# Nanobody substitutions against ribosome hibernation promoting factor

The surface this nanobody covers is one face of a helix, together with the nearby chain start and adjoining loop and strand residues, on ribosome hibernation promoting factor from Planctomycetota. All structures and binding effects described here are computed, not measured.

Target sequence: MELKITGRHLEITPAINDYASRKCARFDRYFDRIQSIEVVIDKLGQSFEVEVIVDVEHHDSFIAKAKDEDLYACIDSVSDKIERQLTDHKEKLRNRKHVK

Starting nanobody (VHH): QVQLVESGGGLVQAGGSLRLSCAASGRTSDTIFMGWFRQAQGKEREFVATIARRIPLTYYTNSVKGRFTISRDDATNTVYLQMNSLKPEDTAIYYCAAVSDLTPSGRMSVSQVLYWGQGTQVTVSS

Numbering runs sequentially along each chain, with no antibody scheme. Substitutions are always in the binder, and target residues are identified as such. Each mutant is made from, and compared with, the best design so far.

## 1. R54W

After R54W, does binding to the target go down?

Prediction: Yes, it goes down. This CDR2 substitution trades a positive charge for a bulky aromatic ring. Neither the starting design nor the mutant docks reliably, so contacts cannot explain the drop.

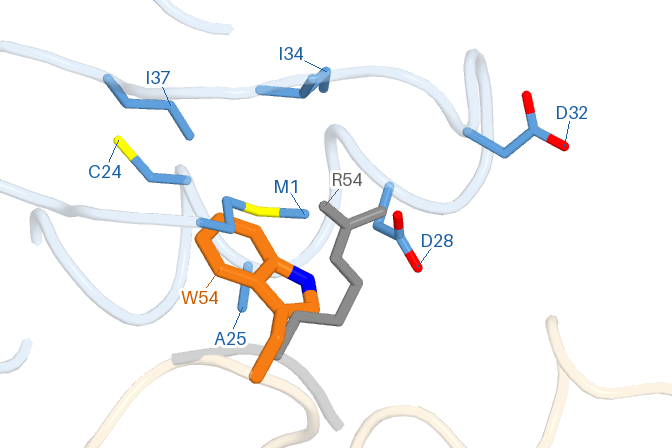
R54W near target M1, C24, A25, D28, D32, I34 and I37, with the old side chain gray, the new one orange and target residues blue. The close-ups each come from a single predicted structure, whose polar contacts are dashed; some don't hold up in repeat predictions, and the text doesn't count them.

## 2. R53P

Assuming the R53P mutant were built, would it beat the best design so far?

Prediction: Probably not; it would fall short. Proline removes a charge and constrains the CDR2 backbone, but the placement remains too uncertain to say whether either matters.

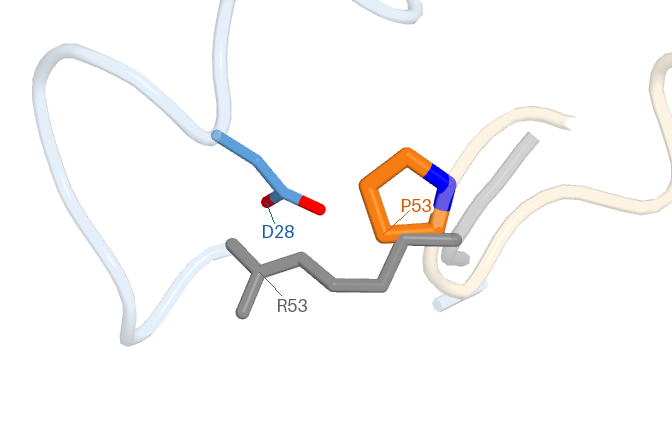
R53P near target D28.

## 3. F33L

With F33L, is binding tightened or loosened?

Prediction: Loosened, by the look of it. Leucine keeps this CDR1 position hydrophobic but lacks the ring. There is still no dependable complex to interpret.

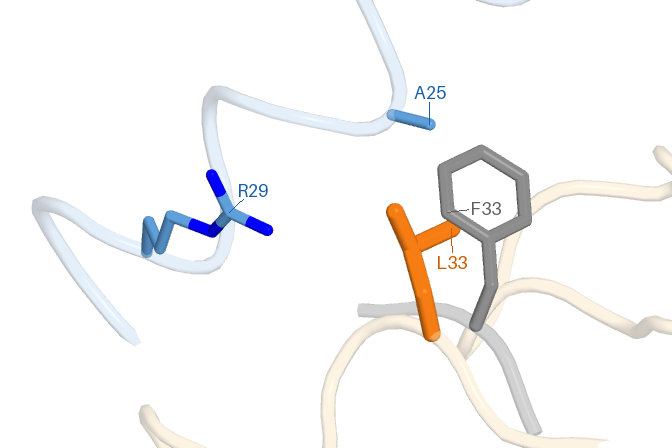
F33L near target A25 and R29.

## 4. I32L

Is I32L affinity-enhancing, affinity-reducing or affinity-neutral?

Prediction: Affinity-reducing. Only the branching of a CDR1 side chain changes, and with docking unresolved the cause is unclear. The starting design remains the best so far.

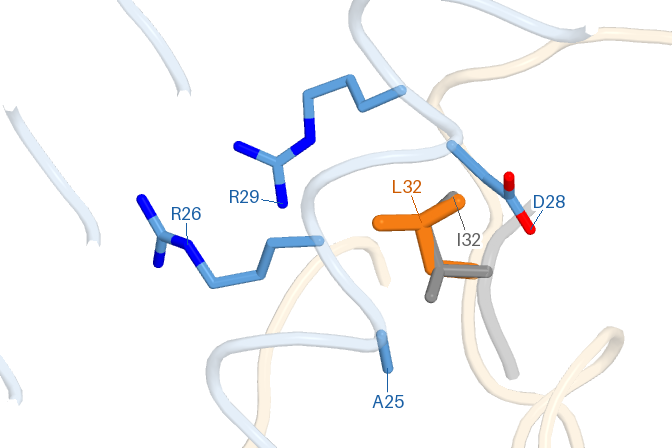
I32L near target A25, R26, D28 and R29.

## 5. T103D

Does binding go down after T103D?

Prediction: No, it goes up instead. The nanobody now takes a well-defined position, with the backbone of D103 in CDR3 hydrogen-bonding to target R22. Extra negative charge may suit this arginine-rich helix, although the aspartate makes no salt bridge. T103D is carried forward.

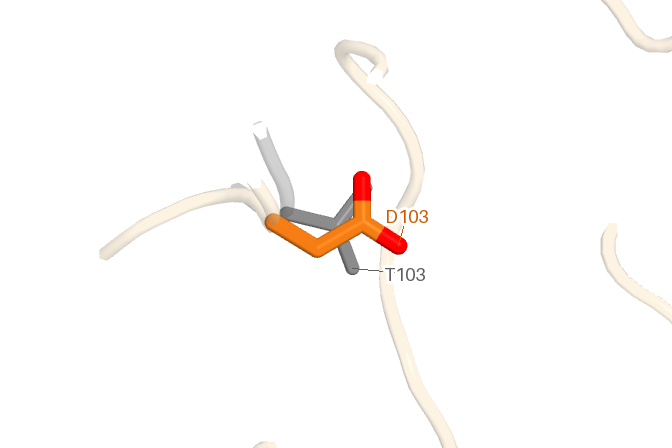
T103D, with no target residue close enough to draw.

## 6. L57D, Y59Q and G106W

Would a mutant with L57D, Y59Q and G106W beat the best design so far?

Prediction: Probably not; it would fall far short. Beforehand, L57 in CDR2 rests against target S21 and R22, Y59 leans on that same arginine, and G106 in CDR3 just grazes it. The mutant no longer docks reliably. Lost CDR2 packing or crowding by tryptophan could be responsible, but the three effects cannot be separated.

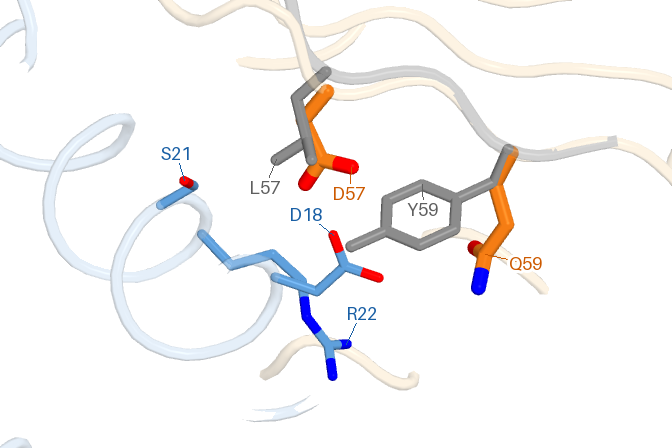
L57D and Y59Q, overlaid on the earlier design's pose, near target D18, S21 and R22.

## 7. G106M

Does G106M tighten or loosen binding?

Prediction: It appears to tighten it greatly. Where glycine only brushes target R22, methionine lies against both target D18 and R22. Its flexible, nonpolar chain probably fills space beside their carbon stems.

The interface also rearranges. Binder F33 gains contact with target R22 and A25, and L57 reaches target D18. Binder Y59 and D103 lose their contacts with target R22, and D101 loses a salt bridge to target R26. G106M is carried forward.

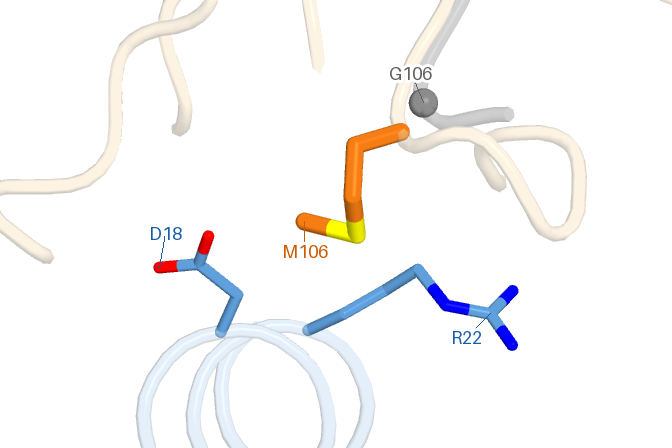
G106M near target D18 and R22.

## 8. L57F

Does L57F enhance affinity, reduce it or leave it unchanged?

Prediction: It leaves it about unchanged. Leucine touches target D18, S21 and R22, while phenylalanine keeps the first two. Binder I55 swaps target C24 for S21, M106 adds target Y19, and D101 regains its bridge to target R26. These gains and losses may cancel. L57 stays.

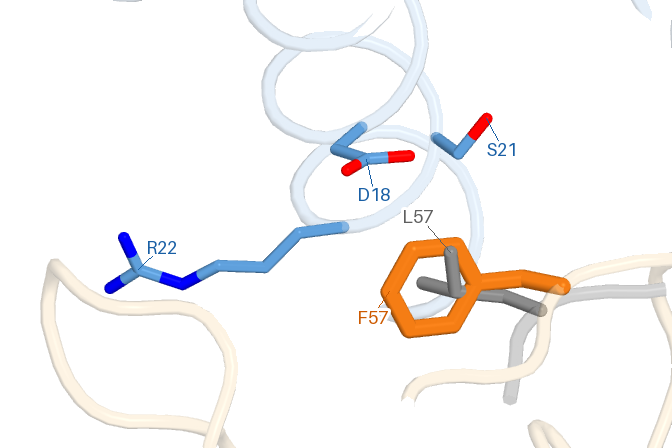
L57F near target D18, S21 and R22.

## 9. L57I

After L57I, does binding go down?

Prediction: Yes, sharply. Isoleucine keeps target S21 but loses target D18 and R22. It is as hydrophobic as leucine, so shape is the likely problem: branching next to the backbone may stop it from lying along the helix. L57 is retained.

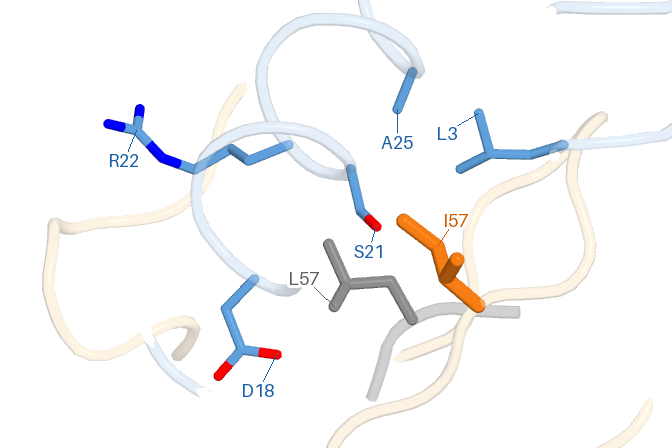
L57I near target L3, D18, S21, R22 and A25.

## 10. F33W, I55G and S100K

If F33W, I55G and S100K were combined, would the mutant beat the best design so far?

Prediction: Probably not; it would trail by a wide margin. Before the change, F33 contacts target R22 and A25, I55 in CDR2 nestles among target M1, L3, C24 and A25, and the backbone of S100 in CDR3 hydrogen-bonds to target R26. Afterwards the docking is unreliable. An enlarged ring, a vacated hydrophobic patch and a lysine near arginines are all plausible costs, but none is isolated.

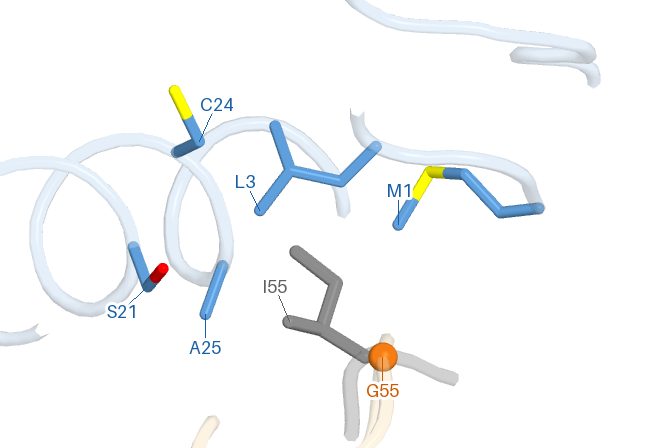
I55G, overlaid on the earlier design's pose, near target M1, L3, S21, C24 and A25.

## 11. R54T

With R54T, is binding tightened or loosened?

Prediction: Much loosened, it seems. Arginine lies against target M1 and D28, forms a salt bridge with that aspartate and hydrogen-bonds to the backbone of target I34. Threonine keeps only a simple contact with target D28, and binder I55 loses target C24. The site probably needs arginine's reach and charged, hydrogen-bonding tip, which tryptophan also lacks. R54 stays.

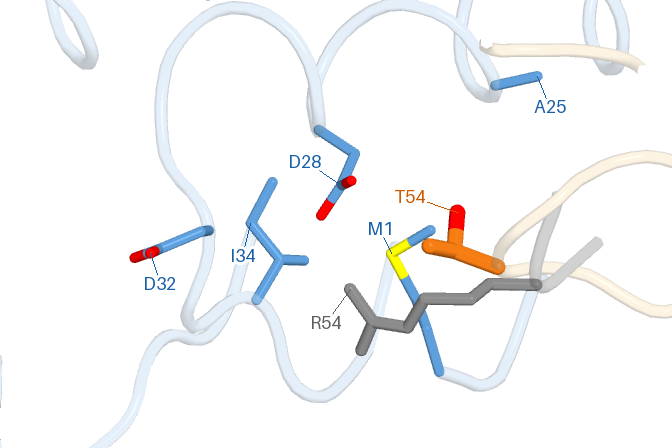
R54T near target M1, A25, D28, D32 and I34.

## 12. L57Q

Is L57Q affinity-enhancing, affinity-reducing or affinity-neutral?

Prediction: Affinity-reducing. Of leucine's three target partners, glutamine keeps only S21. Binder Y59 picks up target D18 and M106 adds target Y19, while I55 loses target C24. Both single substitutions that lose the contact from position 57 to target D18 fare worse, suggesting that it matters. L57 is kept.

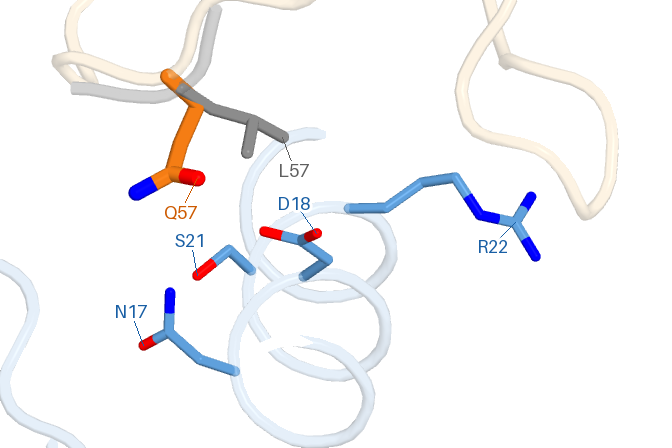
L57Q near target N17, D18, S21 and R22.

## 13. D101R

Does binding go down after D101R?

Prediction: Yes, steeply. In CDR3, D101 forms a salt bridge with target R22 and rests against target R26. Arginine still touches target R26, but loses the bridge and brings two positive charges together. The nanobody shifts, and M106 loses target D18. Lost attraction and added repulsion probably both contribute. D101 stays.

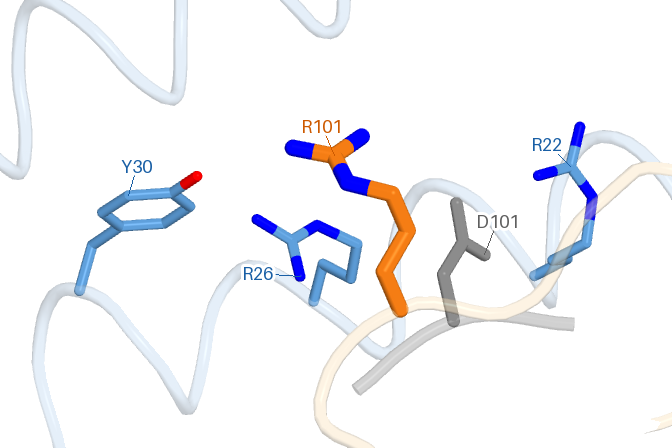
D101R near target R22, R26 and Y30.

## 14. T28S, P56K and V99A

Would a mutant carrying T28S, P56K and V99A beat the best design so far?

Prediction: Most likely, yes. These positions lie in CDR1, CDR2 and CDR3 respectively, and none touches the target consistently, before or after. Binder D101 regains its salt bridge to target R26, perhaps through a change in loop shape. That bridge also appears with L57F without a net benefit, so it may not be the whole explanation. No single substitution can be credited, and all three are carried forward.

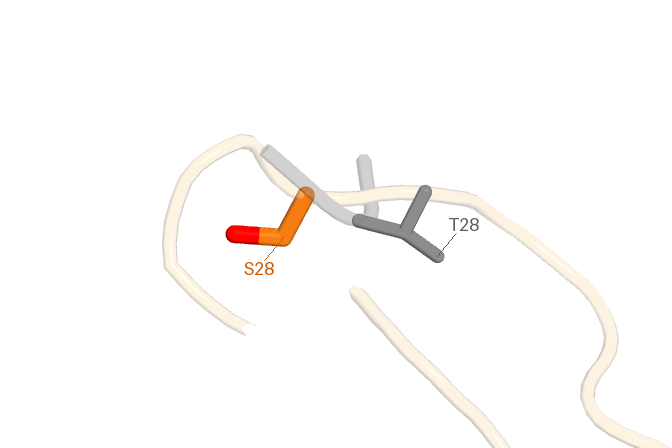
T28S, with no target residue close enough to draw.

## 15. I32E

Does I32E tighten or loosen binding?

Prediction: It looks to loosen it severely. Isoleucine sits among target A25, R26, D28 and R29, whereas the glutamate mutant has no trustworthy placement. Despite the nearby arginines, this position seems to need nonpolar packing, and target D28 may repel an acid. The earlier result with leucine hints that shape counts too. I32 stays.

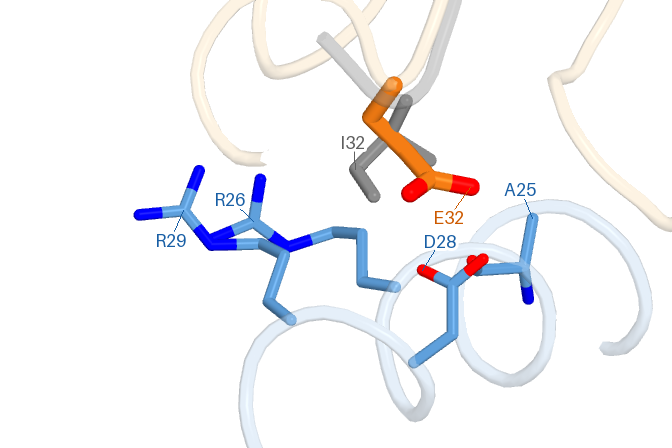
I32E near target A25, R26, D28 and R29.

## 16. S29F

How should S29F be classed: affinity-enhancing, affinity-reducing or affinity-neutral?

Prediction: Affinity-neutral. Serine in CDR1 touches target R29, and phenylalanine keeps that contact while adding target D32. The position apparently has room for a ring but gains little from placing one beside these charged residues. S29 stays.

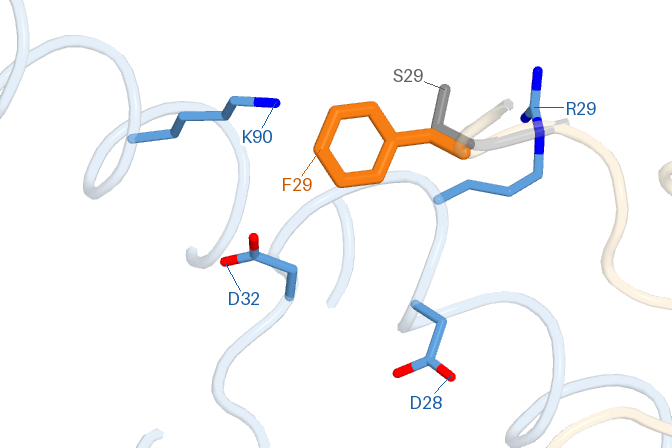
S29F near target D28, R29, D32 and K90.

## 17. F33A

After F33A, does binding go down?

Prediction: Yes, by a lot. The phenyl ring covers target R22 and A25, and cutting it back to a methyl group leaves no reliable docking. Together with the leucine result, this suggests that a broad, flat side chain suits this stretch of helix. F33 stays.

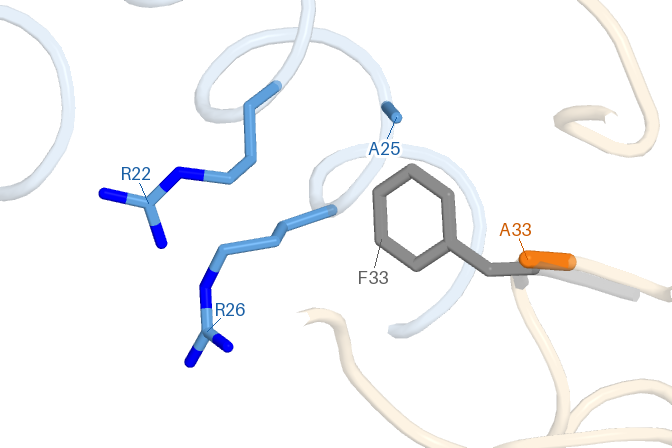
F33A near target R22, A25 and R26.

## What this target wants from a binder

The best design overall comes from mutant 14 and carries T28S, P56K, V99A, T103D and G106M. It is predicted to bind far better than the starting design, with a confidently modelled interface.

Final nanobody: QVQLVESGGGLVQAGGSLRLSCAASGRSSDTIFMGWFRQAQGKEREFVATIARRIKLTYYTNSVKGRFTISRDDATNTVYLQMNSLKPEDTAIYYCAAASDLDPSMRMSVSQVLYWGQGTQVTVSS

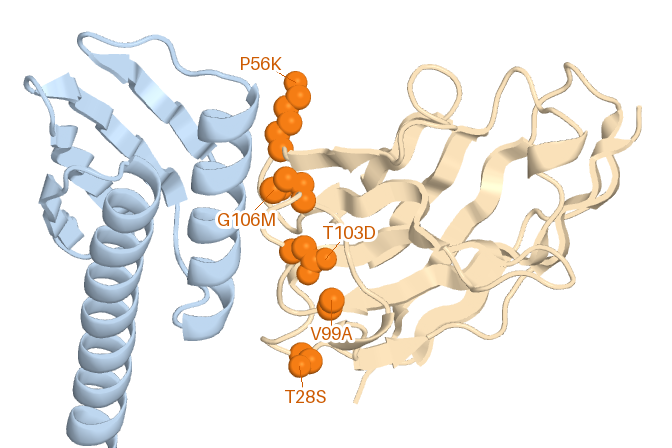
The final complex, with the target pale blue, the binder pale orange and side chains that differ from the start as orange spheres.

The predictions favor well-fitted nonpolar side chains along the helix: isoleucine at binder position 32, phenylalanine at 33, leucine or phenylalanine at 57, and methionine at 106. Binder I55 covers the hydrophobic patch around target M1, L3, C24 and A25, though it is never changed alone.

They also favor matched charges, with binder R54 facing target D28 and binder D101 between target R22 and R26. In the final model, binder R53 adds a salt bridge to target D28 and binder D30 one to target R29, while the backbones of binder S100 and L102 hydrogen-bond to target R26 and R22 respectively.

The predictions argue against positive charge at binder position 101, an acid at 32, a smaller side chain at 33, replacing the arginines at 53 and 54, and isoleucine or glutamine at 57. Extra bulk at binder position 29 is tolerated but brings no expected gain.